# Recognition of a Caudoviricetes tail assembly chaperone by a minibinder

Target, the tail assembly chaperone: MTVKETLTTAKELLQTSGWAKGDLIKDDGCLCALGAVGLATGHEAAIRGDDYDIFDEDPKASAAVKALVDQIPEKTLKKLWLDTSNPDYSFIHEFNDAPDTSEEDVLALFDKAIQAQGE

Starting binder, 87 residues: SEEEEREVQRMIRDAAELLREILRKGEIDDEEVIEAFKAVQRIWRNVRDKSAKRSIYKVAIHVKQFLLADKDRASLEEALKLLEGLA

Modelled complex:
């Protein structure tokens, strides 16, 4: 599964299962952006158990995460006090869970990351 | 390791004390709250226990809620309550 396919599946899961803040996945199935990547890469048990290691250990999940992080505006990262010299998957849930972030903002992030993959 | 876990526990206690100090003051200093947020992020990166890691992440959410949304002491009090439960 390519990075583009992973991101597309994750976006679809977010849209169909519902978007969440504060958890990778809620009991009702709602997902944050990072949780949607985890589910799209086949890690449902890990995301339900708050096991973030899959985002470092699985190349497919790691690549999708990197693609999303690369699209977060630097101004937004600075507003969130994130160290831009050490980007990692935590930037995604910090972005997703910021008080001003909407579902539309998260879906736009996926769209930008998908388009950045090209053909 | 046992030494790494002891260090994380010390970091949790220090972050809790920082929040207590912040909340003890009549006016809350945003720079001190930012310091607390960064300390919490350091703890999160170092904690290995998954239940504790989830709780530390929730602390970060409450501190961020204060800084970026409501400036409500209650947000910081909730963050402190969670840290005290881990210490």
């Amino acid at each position: 599964m390519t990075v583009k396919e992973t991101l597309t599946t994750a976006k679809e899961l977010l849209q169909t299962s519902g978007w969440a803040k504060g958890d990778l996945i809620k009991d009702d199935g709602c997902l944050c952006a990072l949780g949607a990547v985890g589910l799209a890469t086949g890690h449902e048990a890990a995301i339900r158990g708050d096991d973030y290691d899959i985002f470092d250990e699985d190349p497919k999940a790691s690549a999708a995460v990197k693609a999303l992080v690369d699209q977060i505006p630097e101004k937004t990262l600075k507003k969130l006090w994130l160290d831009t010299s050490n980007p990692d998957y935590s930037f995604i849930h910090e972005f997703n869970d910021a008080p001003d972030t909407s579902e539309e903002d998260v879906l736009a992030l996926f769209d930008k990351a998908i388009q950045a993959q090209g053909e | 390791s046992e030494e790494e876990e002891r260090e994380v526990q010390r970091m949790i206690r220090d972050a809790a004390e920082l929040l207590r100090e912040i909340l003890r003051k009549g006016e809350i200093d945003d720079e001190e709250v930012i310091e607390a947020f960064k300390a919490v992020q350091r703890i999160w990166r170092n904690v290995r226990d998954k239940s504790a890691k989830r709780s530390i992440y929730k602390v970060a959410i409450h501190v961020k809620q204060f800084l970026l949304a409501d400036k409500d002491r209650a947000s910081l009090e909730e963050a402190l309550k969670l840290l005290e439960g881990l210490a």

The binder presented its second and third helices to a mixed surface. The target offered aromatic side chains (Tyr52, Tyr89 and His93), acidic ones (including Asp23, Asp50, Glu94 and Asp97) and a nonpolar patch formed by the loop residues Trp81 and Pro99.

All structures and binding changes here came from a computational model's assessment of predicted interfaces, and none was measured. Each variant was made from the incumbent, the best design up to that point, and every edit was to the binder.

## 1. L67F

Leu67, in the binder's third helix, rested against target Trp81. Replacing it with phenylalanine was predicted to destabilize the complex severely, and the starting design remained the incumbent. The variant could not be placed reliably on the target, so the cause is uncertain, but a rigid ring may have been too bulky here.

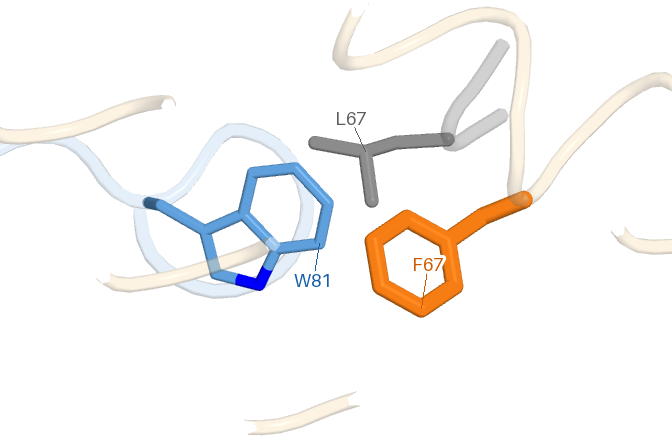
L67F beside target Trp81, with the old side chain in gray, the new one in orange and the target in blue. Throughout, dashed lines are the polar contacts of just the one model drawn; the text follows the consensus of the predictions, so the two can differ.

## 2. W44F

Trp44, in the second helix, lay against target Tyr52, Tyr89, Ser90 and His93. With phenylalanine there, predicted affinity was much higher, and the variant became the incumbent.

Phe44 kept the same partners. Binder Arg45 gained contacts with target Asn86 and Asp88, while binder Tyr57 lost its hydrogen bond to the backbone of target His93. The smaller ring probably let the helix settle more comfortably against the aromatic cluster.

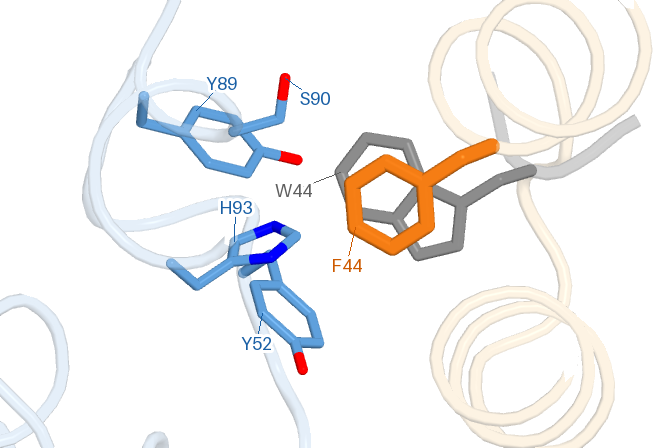
W44F among target Tyr52, Tyr89, Ser90 and His93.

## 3. R54K

Arg54, in the third helix, formed salt bridges with target Asp23 and Asp50. Lysine left predicted affinity essentially unchanged and was not adopted. It made the same bridges, which suggests that either positive side chain could serve these carboxylates.

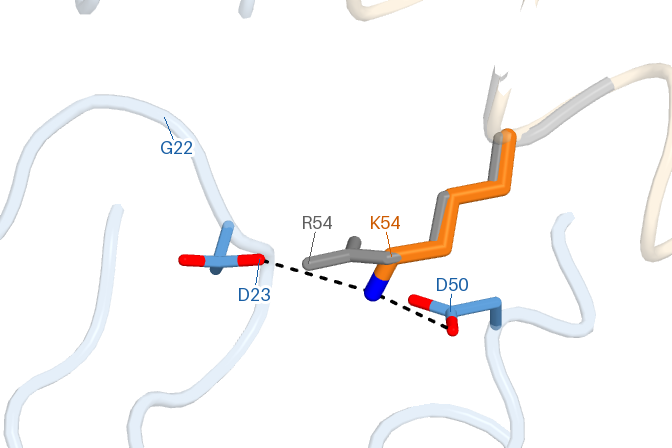
R54K with target Gly22, Asp23 and Asp50.

## 4. I34V, K50P and Y57R

Ile34, in the second helix, touched target Trp81. In the third, Lys50 paired with target Asp51, and Tyr57 lay against target Gly22 and His93 while hydrogen bonding to Asp97. Together the edits were predicted to strengthen binding, and all were carried forward.

Val34 still met Trp81, whereas Pro50 gave up the salt bridge. Arg57 retained the tyrosine's neighbors, reached target Asp23, hydrogen bonded to Tyr52 and formed a salt bridge with Asp97. A long cation plausibly suited this acidic region, although the edit was not tested alone.

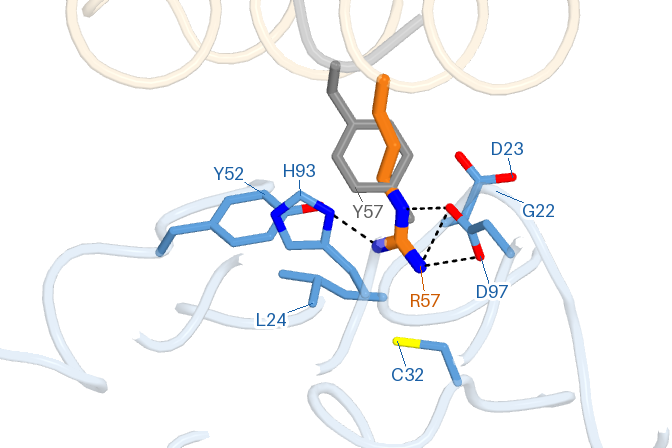
Y57R with target Gly22, Asp23, Tyr52, His93 and Asp97.

## 5. A69Y

Ala69, in the third helix, contacted target Pro99. Tyrosine was predicted neither to strengthen nor to weaken binding appreciably, so the incumbent stood. The much larger side chain found no partner beyond the same proline.

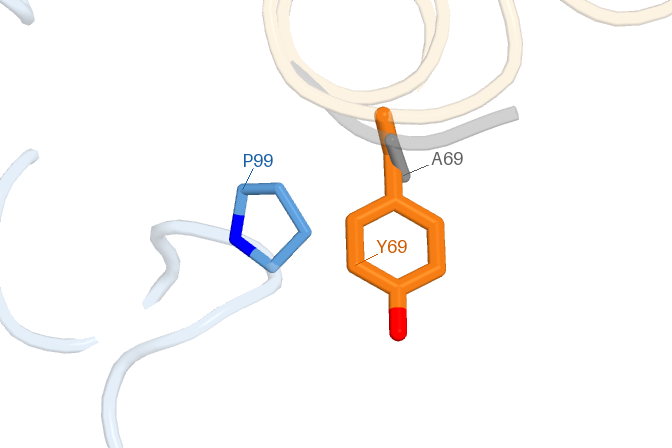
A69Y next to target Pro99.

## 6. K64M

Lys64, also in the third helix, made a salt bridge with target Glu94 and leaned on Asp97. Predicted affinity with methionine was about the same, and lysine stayed. Met64 lay along target Asp97, Ala98 and Pro99, so added packing may have offset the lost charge pair.

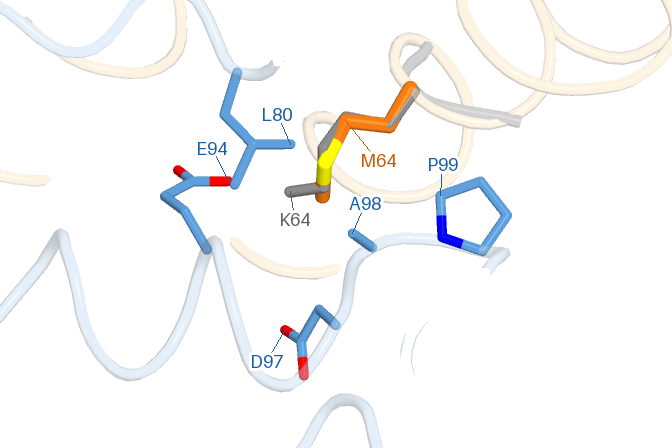
K64M near target Glu94, Asp97, Ala98 and Pro99.

## 7. K38E, F44D and L67F

Lys38, in the second helix, only grazed target Trp81, on which binder Leu67 rested. Phe44 sat against target Tyr52 and His93. The combination was predicted to weaken binding drastically and was discarded.

No dependable bound arrangement emerged. Aspartate at position 44 would replace aromatic packing with a charge that is costly to bury, but L67F had already been highly unfavorable alone, so the other edits could not be judged.

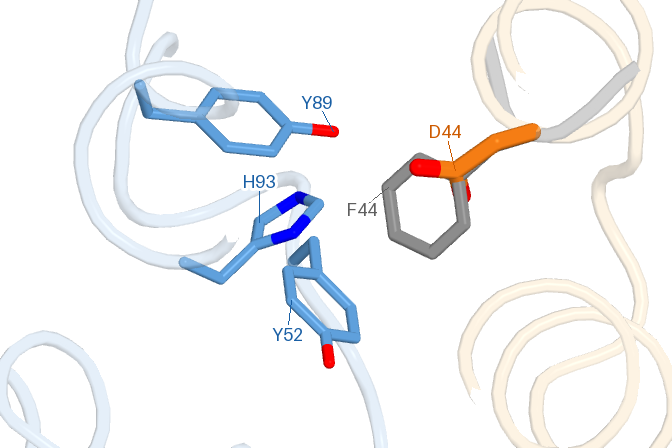
F44D, laid onto the earlier design's pose, with target Tyr52, Tyr89 and His93.

## 8. L68M

Leu68, in the third helix, touched target Lys79, Trp81 and Pro99. Methionine made little difference to the predicted stability of the complex and was not retained. It kept those contacts and added target Leu80, apparently doing much the same job as leucine.

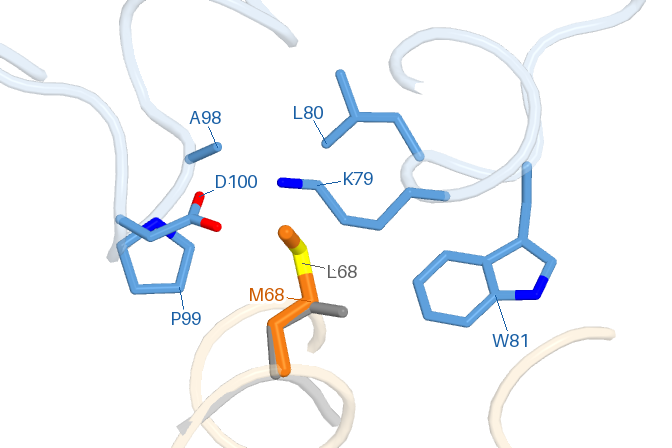
L68M with target Lys79, Leu80, Trp81 and Pro99.

## 9. Q41H, R42Q and K58Y

In the second helix, Gln41 brushed target Leu80, Trp81, Leu82 and Glu94, while Arg42 had no consistent partner. Lys58, in the third, scarcely reached target Gly22 and Asp23. The edits were predicted to stabilize the complex, and this variant became the incumbent.

His41 nestled against target Leu82, Phe91 and Glu94 and hydrogen bonded to Ser90. Tyr58 covered target Gly22 and Asp23, with hydrogen bonds to Asp23 and Lys26. Gln42 remained unengaged. Elsewhere, binder Phe37 gained target Leu82, and binder Arg54 lost its bridge to target Asp50. The benefit probably came from filling loose positions with rings that both pack and hydrogen bond, though each edit's share is unknown.

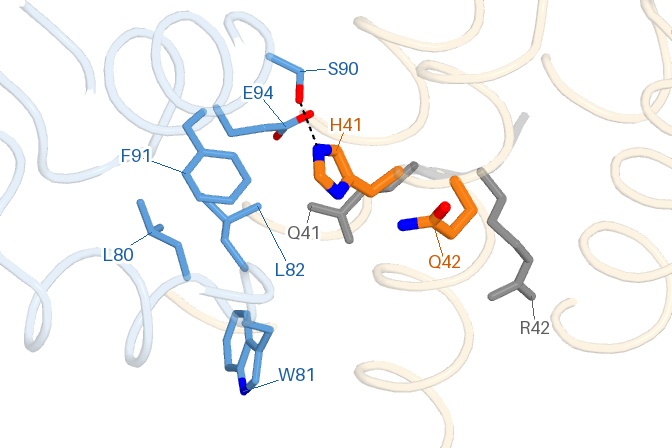
Q41H and R42Q, shown with target Leu82, Ser90, Phe91 and Glu94.

## 10. R57W, Y58K and Q65L

In the third helix, Arg57 bonded to the target's Gly22 backbone, Tyr52 and Asp97, and Tyr58 to target Asp23 and Lys26. Gln65 made glancing contact with target Pro99. Predicted affinity was far lower for this variant, and the incumbent was kept.

Trp57 packed broadly and hydrogen bonded to Asp97 but could not form a salt bridge. Lys58 held no lasting contact, and Leu65 stayed marginal. Extra nonpolar surface seemingly could not replace the polar interactions lost at positions 57 and 58.

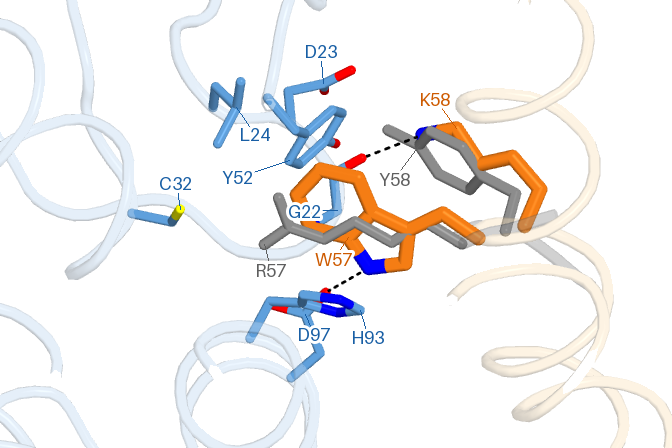
R57W and Y58K with target Gly22, Asp23, Tyr52, His93 and Asp97.

## 11. F37Y, R54K and L68K

Phe37, in the second helix, contacted target Trp81, Leu82 and Glu94. Arg54 paired with target Asp23, and Leu68 lay on target Trp81 and Pro99. Predicted binding hardly moved, and none of the edits was kept.

Tyr37 nevertheless added a hydrogen bond to Glu94, while Lys54 and Lys68 added salt bridges to target Asp50 and Asp100, respectively. Such bonds may only have repaid the cost of taking polar groups away from water.

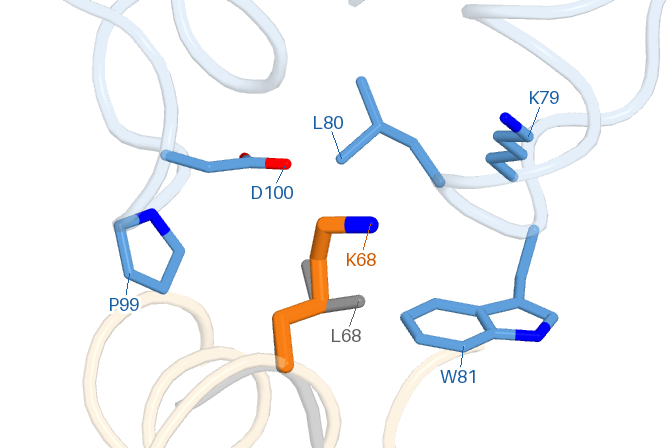
L68K near target Leu80, Trp81, Pro99 and Asp100.

## 12. L67E

Binder Leu67 still rested on target Trp81. With glutamate in its place, the complex was predicted to be about as stable, and the incumbent stood. Glu67 also lay against the tryptophan, presumably through its methylene groups. Set beside L67F, this suggests that size and shape mattered more here than hydrophobicity.

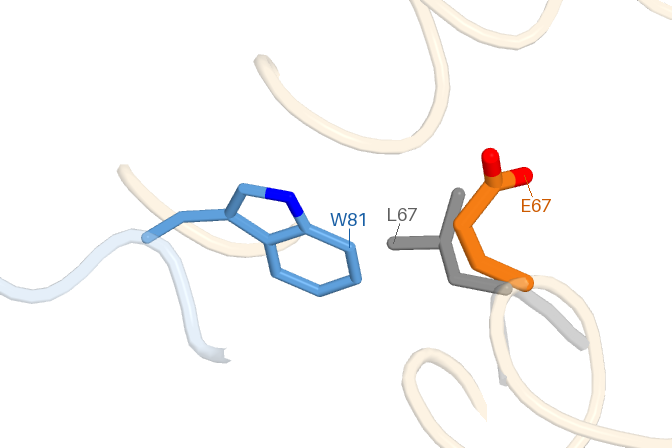
L67E beside target Trp81.

## 13. Y58H, A60Y and L67I

Along the third helix, Tyr58 engaged target Gly22, Asp23 and Lys26, Ala60 just reached target Glu94, and Leu67 touched target Trp81. These edits were predicted to destabilize the complex greatly and were dropped.

His58 bonded to Gly22 and Asp23 but not Lys26, Tyr60 pressed on target His93 and Glu94, and Ile67 kept Trp81. On the neighboring helix, His41 lost target Phe91, and Arg45 lost contacts with target Asn86 and Asp88. Bulk at position 60 may have displaced that helix, although the other edits could also have contributed.

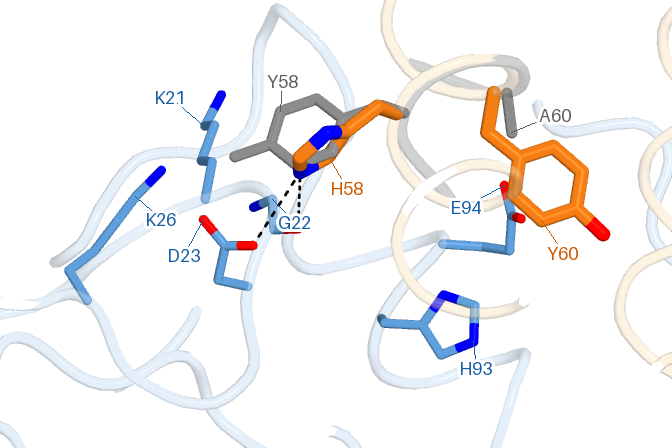
Y58H and A60Y with target Gly22, Asp23, Lys26, His93 and Glu94.

## 14. V34L, K53E and R57S

Val34 touched target Trp81, Lys53 in the third helix lay against target Tyr52, and Arg57 linked target Gly22, Tyr52 and Asp97. Much lower predicted affinity left the incumbent in place.

The variant's position on the target was too uncertain for contacts to be read. Serine is too short to span arginine's partners, and the shift toward negative charge probably suited the acidic surface poorly.

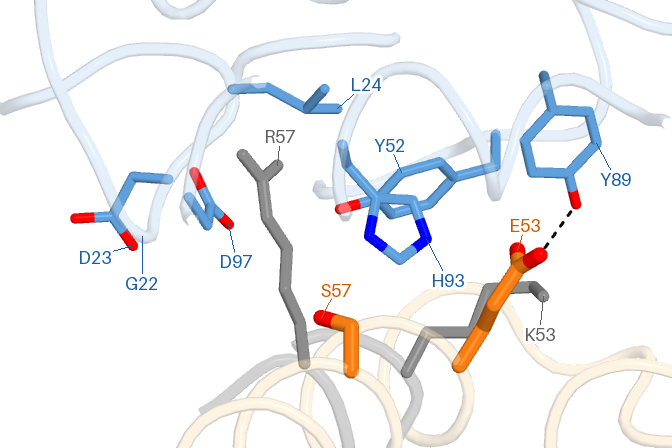
R57S and K53E with target Asp23, Tyr52, Tyr89, His93 and Asp97.

## 15. F37W, R57K and Y58K

Phe37 sat against target Trp81, Leu82 and Glu94, while Arg57 and Tyr58 met the target loop at Gly22 and Asp23, the arginine also bridging to Asp97. The variant was predicted to weaken binding and was set aside.

Trp37 kept the same partners. Lys57 preserved arginine's hydrogen bonds and salt bridge but no longer lay against Asp23, and Lys58 disengaged. Losing the tyrosine is a plausible cause, and the charge retained at position 57 may explain why the setback was milder than in variant 10.

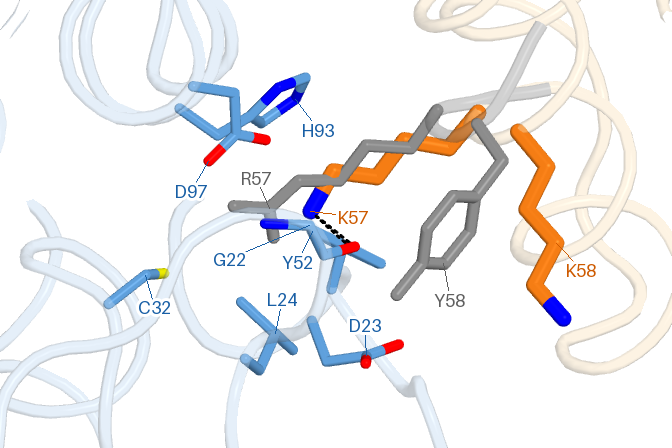
R57K and Y58K with target Gly22, Asp23, Tyr52, His93 and Asp97.

## 16. R48H, R57Y and L68W

Arg48, in the loop between the binder's contacting helices, formed a salt bridge with target Asp53, as Arg57 did with target Asp97. Leu68 touched target Trp81 and Pro99. Predicted affinity was lower after these edits, and they were not adopted.

His48 and Tyr57 each replaced a salt bridge with a hydrogen bond, and Trp68 found no new partner. Binder His41 and Phe44 also lost some packing partners. Poorer charge complementarity is a likely reason, though no single edit was isolated.

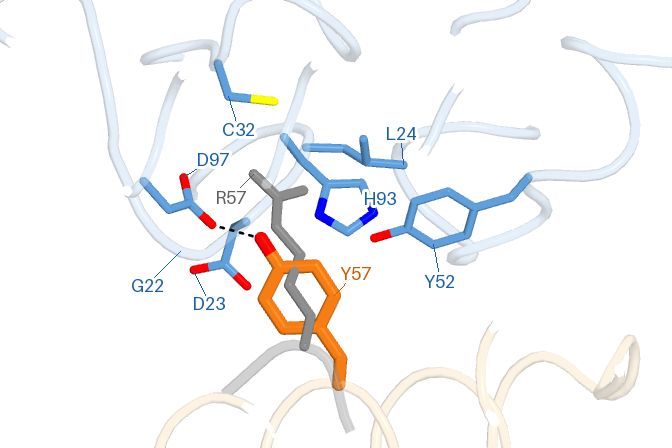
R57Y with target Gly22, Asp23, Tyr52, His93 and Asp97.

## The resulting design and what the target favors

The best design was variant 9, which carried I34V, Q41H, R42Q, W44F, K50P, Y57R and K58Y. Its predicted affinity was far higher than that of the starting binder, and its interface was modelled with confidence.

Final sequence: SEEEEREVQRMIRDAAELLREILRKGEIDDEEVVEAFKAVHQIFRNVRDPSAKRSIRYVAIHVKQFLLADKDRASLEEALKLLEGLA

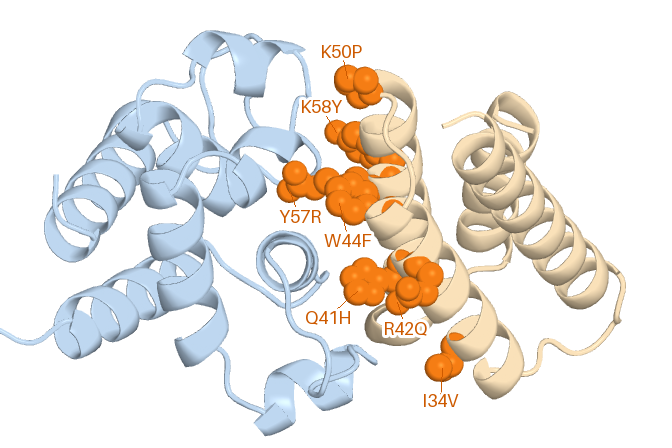
The whole final complex, with the target in pale blue, the binder in pale orange and side chains that differ from the start as orange spheres.

On the binder's second helix, the predictions favor phenylalanine over tryptophan at position 44, against target Tyr52, Tyr89 and His93. This was the only gain traced to a single edit. They also favor histidine at 41 near target Ser90 and, on the third helix, arginine at 57 facing target Asp97 and tyrosine at 58 over the target's Gly22 loop. These preferences rest on combined edits, but every later variant that altered 57 or 58 had lower predicted affinity.

Around this core, binder Arg45, Arg48, Arg54 and Lys64 met the target's carboxylates, while binder Val34, Phe37, Leu67 and Leu68 covered target Trp81. Positions 54, 64, 68 and 69 tolerated the replacements tried without benefiting from them. The predictions argue against phenylalanine at 67 and, less certainly, against a large ring at 60, acidic residues at 44 or 53, and loss of the positive charge at 57.